Nanobody design against a CS domain-containing protein from Ostreococcus tauri

The starting design is a 125-residue nanobody that sits with its CDR2 and CDR3 loops against the beta strands of the target, a CS domain-containing protein from Ostreococcus tauri. Nothing here is measured in a lab: both the structures and the effect of each change are computed. Residues are numbered sequentially along each chain, not by an antibody scheme.

Target sequence: MDYSRFDAIELSSEDEEEEEEKRLICERRAAHDAVRRAMESRKRGDAREEIFGLGAGHHGEDVVSLREYAWEDGEREVRVCVELPEEDMSIISSGFRSHSLNVELCGTRRYRFAVAELSMEIRPNQSECFIDEYGRRLVCKIVKFGKCPWSVLACT

Starting design: QVQLVESGGGVVQTGDSLMLSCTVSGHSLSKASMGWFRQTPRKQREFVAAIDNKADWEIYGNSVKGRFTVSRDNAKNMVYLRMNSLKPEDTAVYFCAVLLKYGGSLNSPENYDYWGQGTQVTVSS

In CDR2, Trp57 lies across the target's Ala70, Trp71, Arg79, Cys81 and Arg137, while Lys54 and Asp56 form salt bridges with the target's Glu68 and Arg136. CDR3 follows the target from Arg67 to Asp73, making hydrogen bonds that mostly involve backbone atoms. Each mutant is made from the working design, the best so far, and compared with it.

The first mutant combines Trp57→Asp, Gly104→Met and Ser105→Leu, and predicted binding is weaker. No reliable pose emerges. Trading the broad ring of Trp57 for a small charged group plausibly leaves a partly nonpolar patch uncovered, but the two changes beside the target's Trp71 could also contribute.

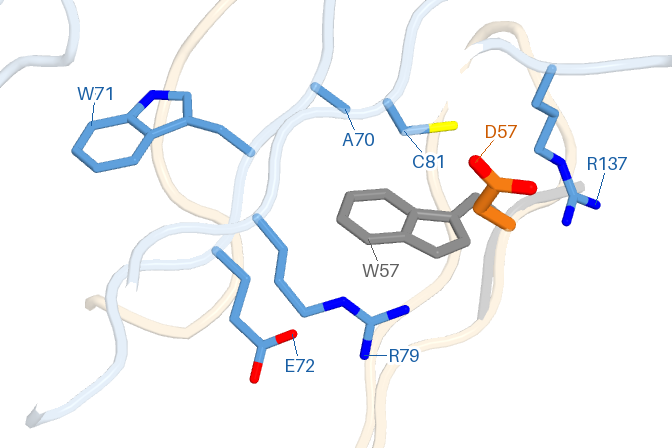
Trp57→Asp overlaid on the earlier pose near the target's Ala70, Trp71, Arg79, Cys81 and Arg137, with the old side chain gray, the new one orange and target residues blue. Here and below, any dashes link polar atoms that lie close in one sampled model; the text counts only contacts that most of the models share.

Gly104→Val alone gives a predicted loss. The glycine only grazes the target's Trp71, and with valine the nanobody cannot be placed with confidence. A branched residue may restrict the loop awkwardly in this setting, though the contacts do not show how.

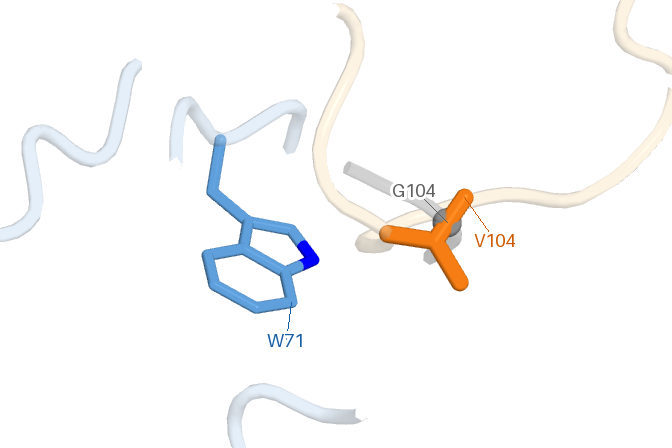
Gly104→Val overlaid on the earlier pose beside the target's Trp71.

With Lys54→Gly, Trp57→Tyr and Gly104→Asp, predicted affinity falls. The pose becomes uncertain. Glycine cannot keep the salt bridge to the target's Glu68, tyrosine offers less surface than tryptophan, and aspartate brings charge near the target's Trp71. Any of these could be responsible.

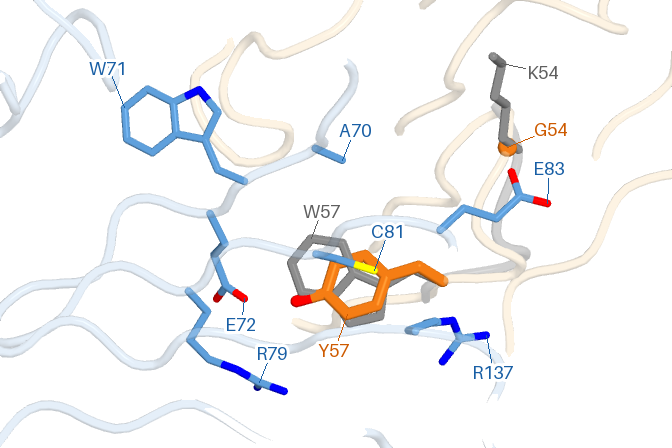
Trp57→Tyr and Lys54→Gly overlaid on the earlier pose near the target's Ala70, Trp71, Cys81, Glu83 and Arg137.

A mutant carrying Lys54→Arg, Ala55→Asn and Asn107→Ser is predicted to bind more weakly. Its placement is unresolved. Arginine preserves the positive charge, but asparagine puts a polar group where Ala55 rests on the target's Arg137, and serine may be too short to lie along the target's Glu72 and Asp73.

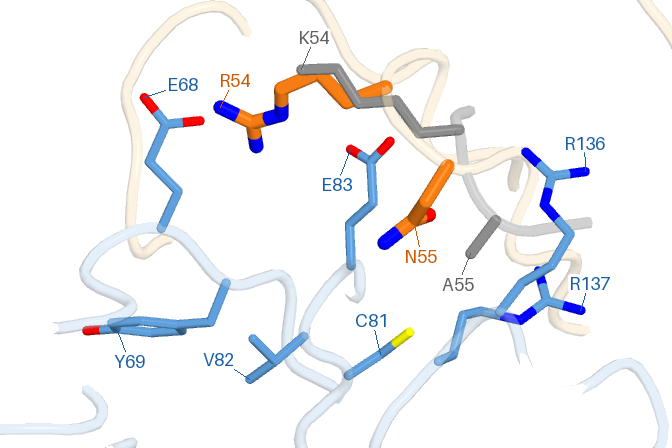
Ala55→Asn and Lys54→Arg with the target's Glu68, Glu83, Arg136 and Arg137.

Asp52→Val, Ile59→Asn and Asn107→Leu together bring a predicted loss. The original residues touch the target's Ala70, Glu72 and Asp73. Each change switches between polar and nonpolar character, and without a dependable pose their effects cannot be separated.

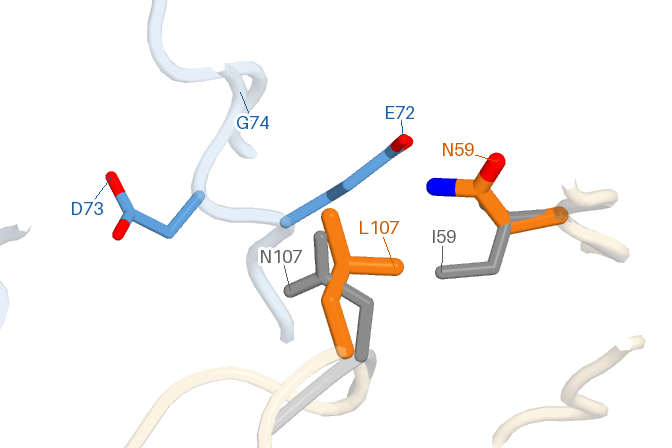
Ile59→Asn and Asn107→Leu overlaid on the earlier pose near the target's Glu72 and Asp73.

For Asn107→Arg on its own, predicted binding is weaker. Asn107 lies against the target's Glu72 and Asp73 and hydrogen-bonds to the backbone of Asp73. A positive charge might seem suited to these acidic neighbors, yet no convincing complex results, suggesting that local fit matters more than charge.

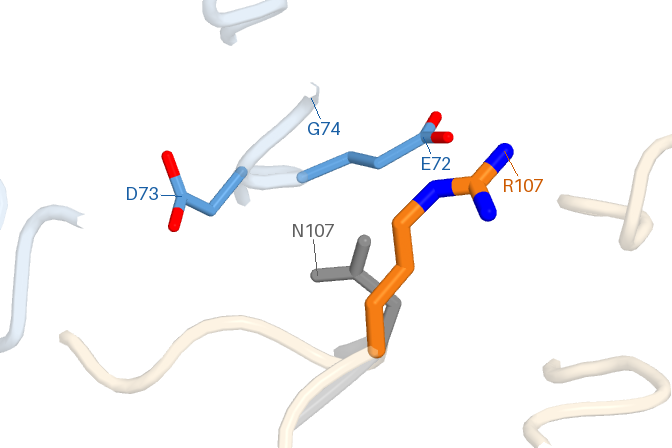
Asn107→Arg overlaid on the earlier pose beside the target's Glu72 and Asp73.

When Asp56→Leu, Ile59→Val and Asn107→Thr are combined, predicted affinity falls. Leucine cannot form the salt bridge with the target's Arg136, valine has less reach toward Glu72, and threonine removes the amide near Asp73. The pose is in doubt, and no single change can be blamed.

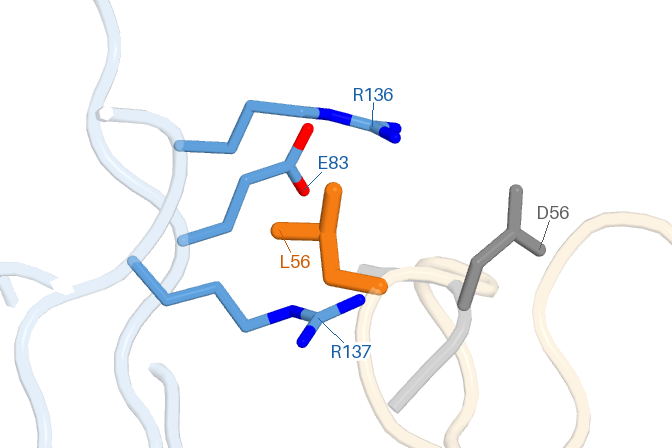
Asp56→Leu overlaid on the earlier pose near the target's Glu83, Arg136 and Arg137.

The Asn107→Gly mutant is predicted to bind more weakly. It has no side chain to lay against the target's Glu72 and Asp73, and it finds no clear pose. With both a larger residue and a smaller one losing, asparagine appears to supply a specific fit.

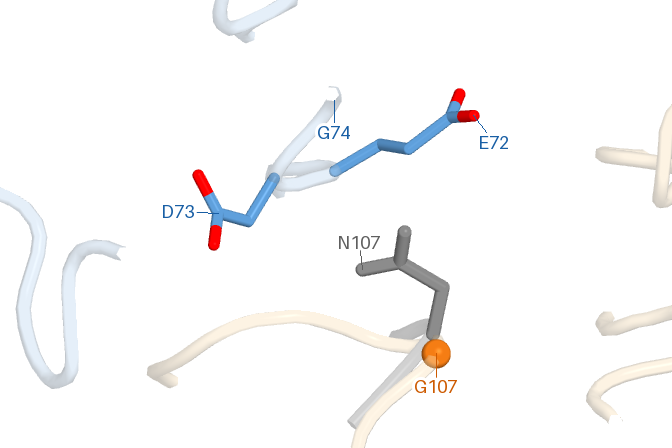
Asn107→Gly overlaid on the earlier pose next to the target's Glu72 and Asp73.

Tyr102→Leu gives a predicted gain. The tyrosine rests on the target's Glu68 and hydrogen-bonds to the backbone of Arg67 and Glu68, whereas leucine makes no consistent contact. The contacts do not explain the gain, although a smaller residue might let CDR3 settle more easily. This mutant becomes the working design.

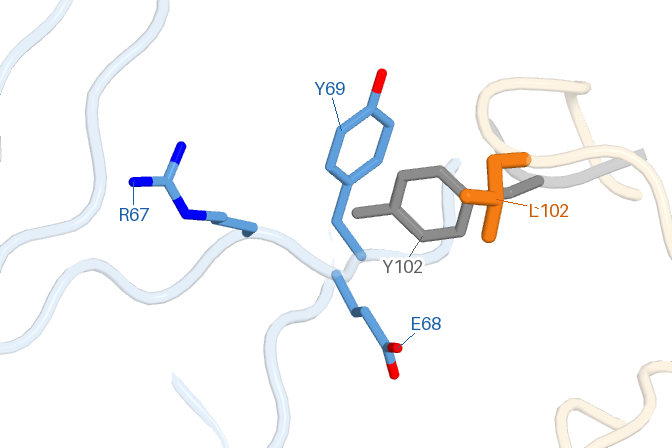
Tyr102→Leu with the target's Arg67, Glu68 and Tyr69.

With Asp52→Trp, Lys54→Arg and Ala55→Leu, predicted binding is much stronger. The pose shifts, and CDR2 covers more of the target. Where Asp52 touches only Ala70, tryptophan spreads over Glu68, Tyr69, Ala70, Cys81 and Glu83. Arg54 lies against both glutamates and forms a salt bridge with Glu83, in place of the lysine's bridge to Glu68. Leu55 keeps the backbone hydrogen bond to Arg137 and extends its packing to Glu83, Tyr134 and Arg136.

The larger nonpolar side chains probably bury more surface, including the hydrocarbon stems of charged residues, and removing Asp52 may ease repulsion from the target's glutamates. The credit belongs to the set, and all three changes are carried forward.

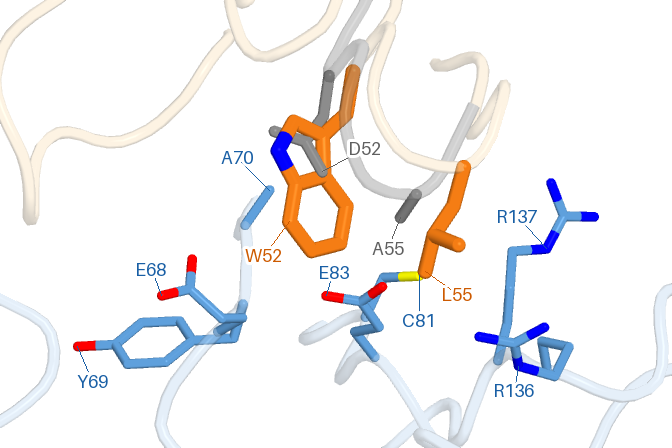
Ala55→Leu and Asp52→Trp with the target's Glu68, Tyr69, Ala70, Cys81, Glu83 and Arg137.

Gly104→Val is tried again on this working design, and predicted affinity rises. Val104 makes a backbone-to-backbone hydrogen bond with the target's Trp71, which the glycine hardly reaches. Gly103 gains a similar bond with the target's Tyr69, and Leu102 now touches Glu68, while Arg54 loses its packing there. Valine favors an extended backbone and may help CDR3 pair with the target strand. Its earlier predicted loss suggests that this depends on the intervening changes. Val104 joins the working design.

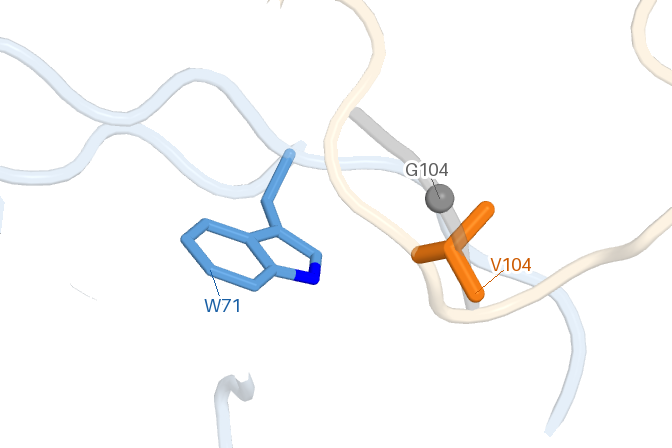
Gly104→Val alongside the target's Trp71.

Asn107→Gln produces a large predicted loss. Glutamine keeps the same contacts with the target's Glu72 and Asp73, but the bond from Val104 to the target's Trp71 disappears, as does the contact of Leu55 with Tyr134. One extra methylene may be enough to nudge the loops out of position.

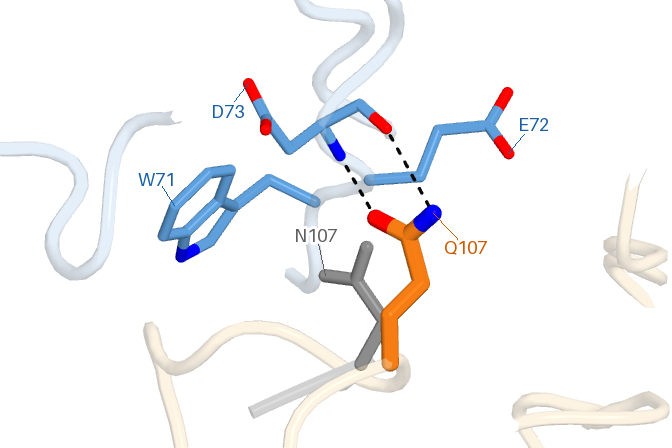
Asn107→Gln with the target's Trp71, Glu72 and Asp73.

With Asn107→Asp, the nanobody is predicted to bind far more weakly. No trustworthy pose remains. Aspartate is nearly the same shape as asparagine, but it lacks the amide's hydrogen-bond donor and sets a negative charge beside the target's Glu72 and Asp73, both likely drawbacks.

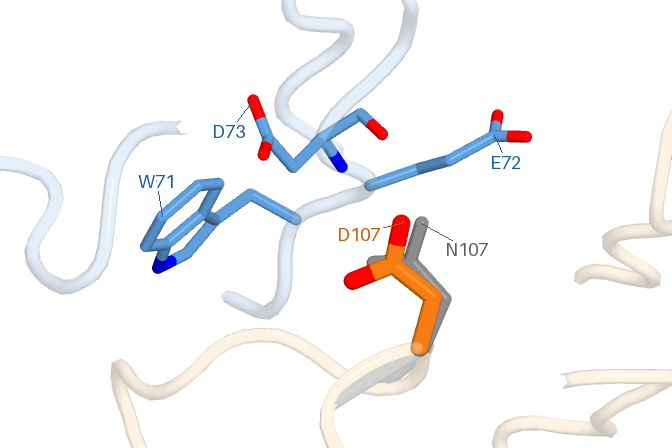
Asn107→Asp overlaid on the earlier pose near the target's Trp71, Glu72 and Asp73.

Gly103→Asn leaves predicted binding about the same. Asparagine retains the backbone bonds to the target's Tyr69 and Trp71, adds hydrogen bonds to the backbone of Arg67 and Tyr69, and leans on Tyr69. Meanwhile Val104 loses its bond to Trp71, which may offset the additions. The working design keeps Gly103.

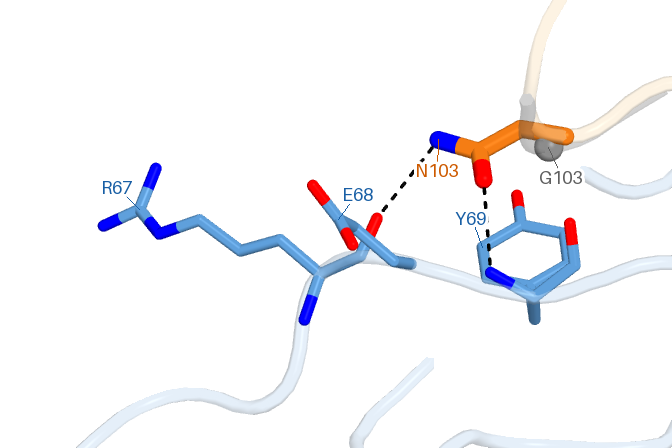
Gly103→Asn with the target's Arg67, Glu68 and Tyr69.

After Leu55→Ile, Val104→Ile and Ser105→Glu, predicted affinity falls sharply. The mutant has no well-defined pose. Isoleucine branches closer to the backbone than leucine and may fit poorly among the target's Glu83, Tyr134 and Arg137. The other two changes add bulk and negative charge beside the target's Trp71, so the cause stays open.

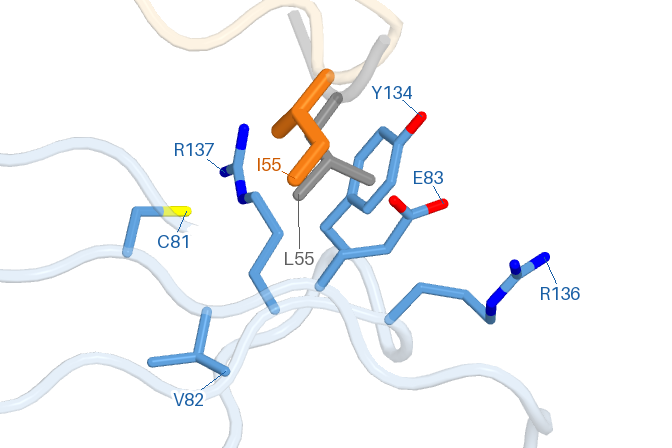
Leu55→Ile overlaid on the earlier pose among the target's Glu83, Tyr134, Arg136 and Arg137.

Arg54→Gln has essentially no effect on predicted affinity. In the working design the arginine forms salt bridges with the target's Glu68 and Glu83, and glutamine hydrogen-bonds to both instead. Leu55 loses touch with the target's Tyr134, and framework residue Arg42 with the target's Leu11. A long hydrogen-bond donor seems to be sufficient here, even uncharged. Arg54 stays.

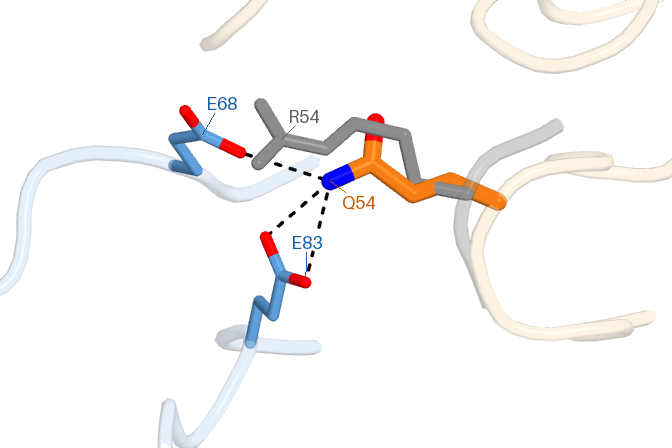
Arg54→Gln with the target's Glu68 and Glu83.

For Trp57→Phe, predicted binding is much weaker. Phenylalanine still covers the target's Ala70, Arg79 and Cys81 but no longer reaches Trp71 or Arg137. Elsewhere, the binder's Arg42, Leu55 and Leu102 lose contact with Leu11, Tyr134 and Glu68, respectively. The full double ring appears necessary to span this patch and steady the rest of the interface.

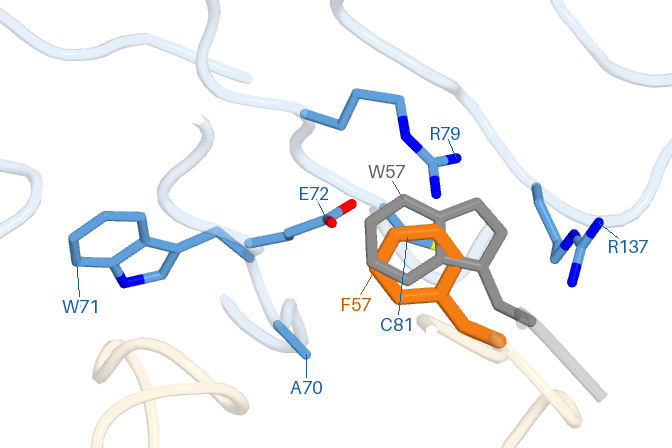
Trp57→Phe with the target's Ala70, Trp71, Arg79, Cys81 and Arg137.

The best design overall carries Asp52→Trp, Lys54→Arg, Ala55→Leu, Tyr102→Leu and Gly104→Val. It is predicted to bind far more tightly than the starting design, with a confidently modelled interface.

Final design: QVQLVESGGGVVQTGDSLMLSCTVSGHSLSKASMGWFRQTPRKQREFVAAIWNRLDWEIYGNSVKGRFTVSRDNAKNMVYLRMNSLKPEDTAVYFCAVLLKLGVSLNSPENYDYWGQGTQVTVSS

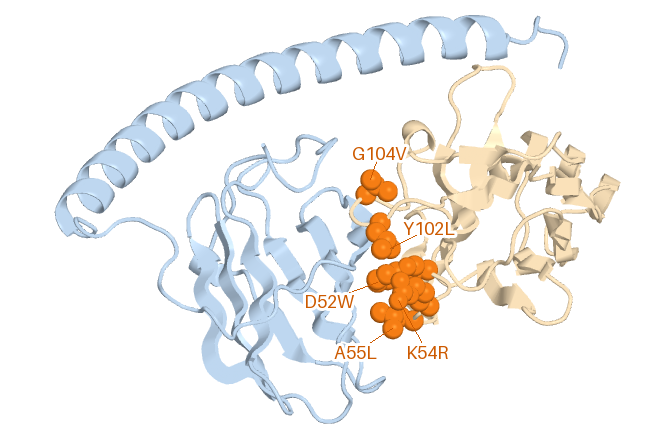
The whole final complex, with the target pale blue, the binder pale orange and side chains that differ from the start as orange spheres.

The predictions favor a binder that covers the target's surface around Ala70 and Cys81 with large side chains and pairs its backbone with Tyr69 and Trp71. In CDR2 that means tryptophan at 57, along with Trp52 and Leu55, which are supported only as part of a combined change. Position 54 suits a long donor such as arginine or glutamine facing the target's Glu68 and Glu83. In CDR3, leucine is preferred to tyrosine at 102, position 103 accepts glycine or asparagine, and valine helps at 104 once the other favorable changes are present. Position 107 needs the short, neutral amide of asparagine against the target's Glu72 and Asp73. The predictions argue against shrinking Trp57, against lengthening, charging or removing the Asn107 side chain, and against changes that loosen the backbone pairing with the target's Trp71 without adding anything in return.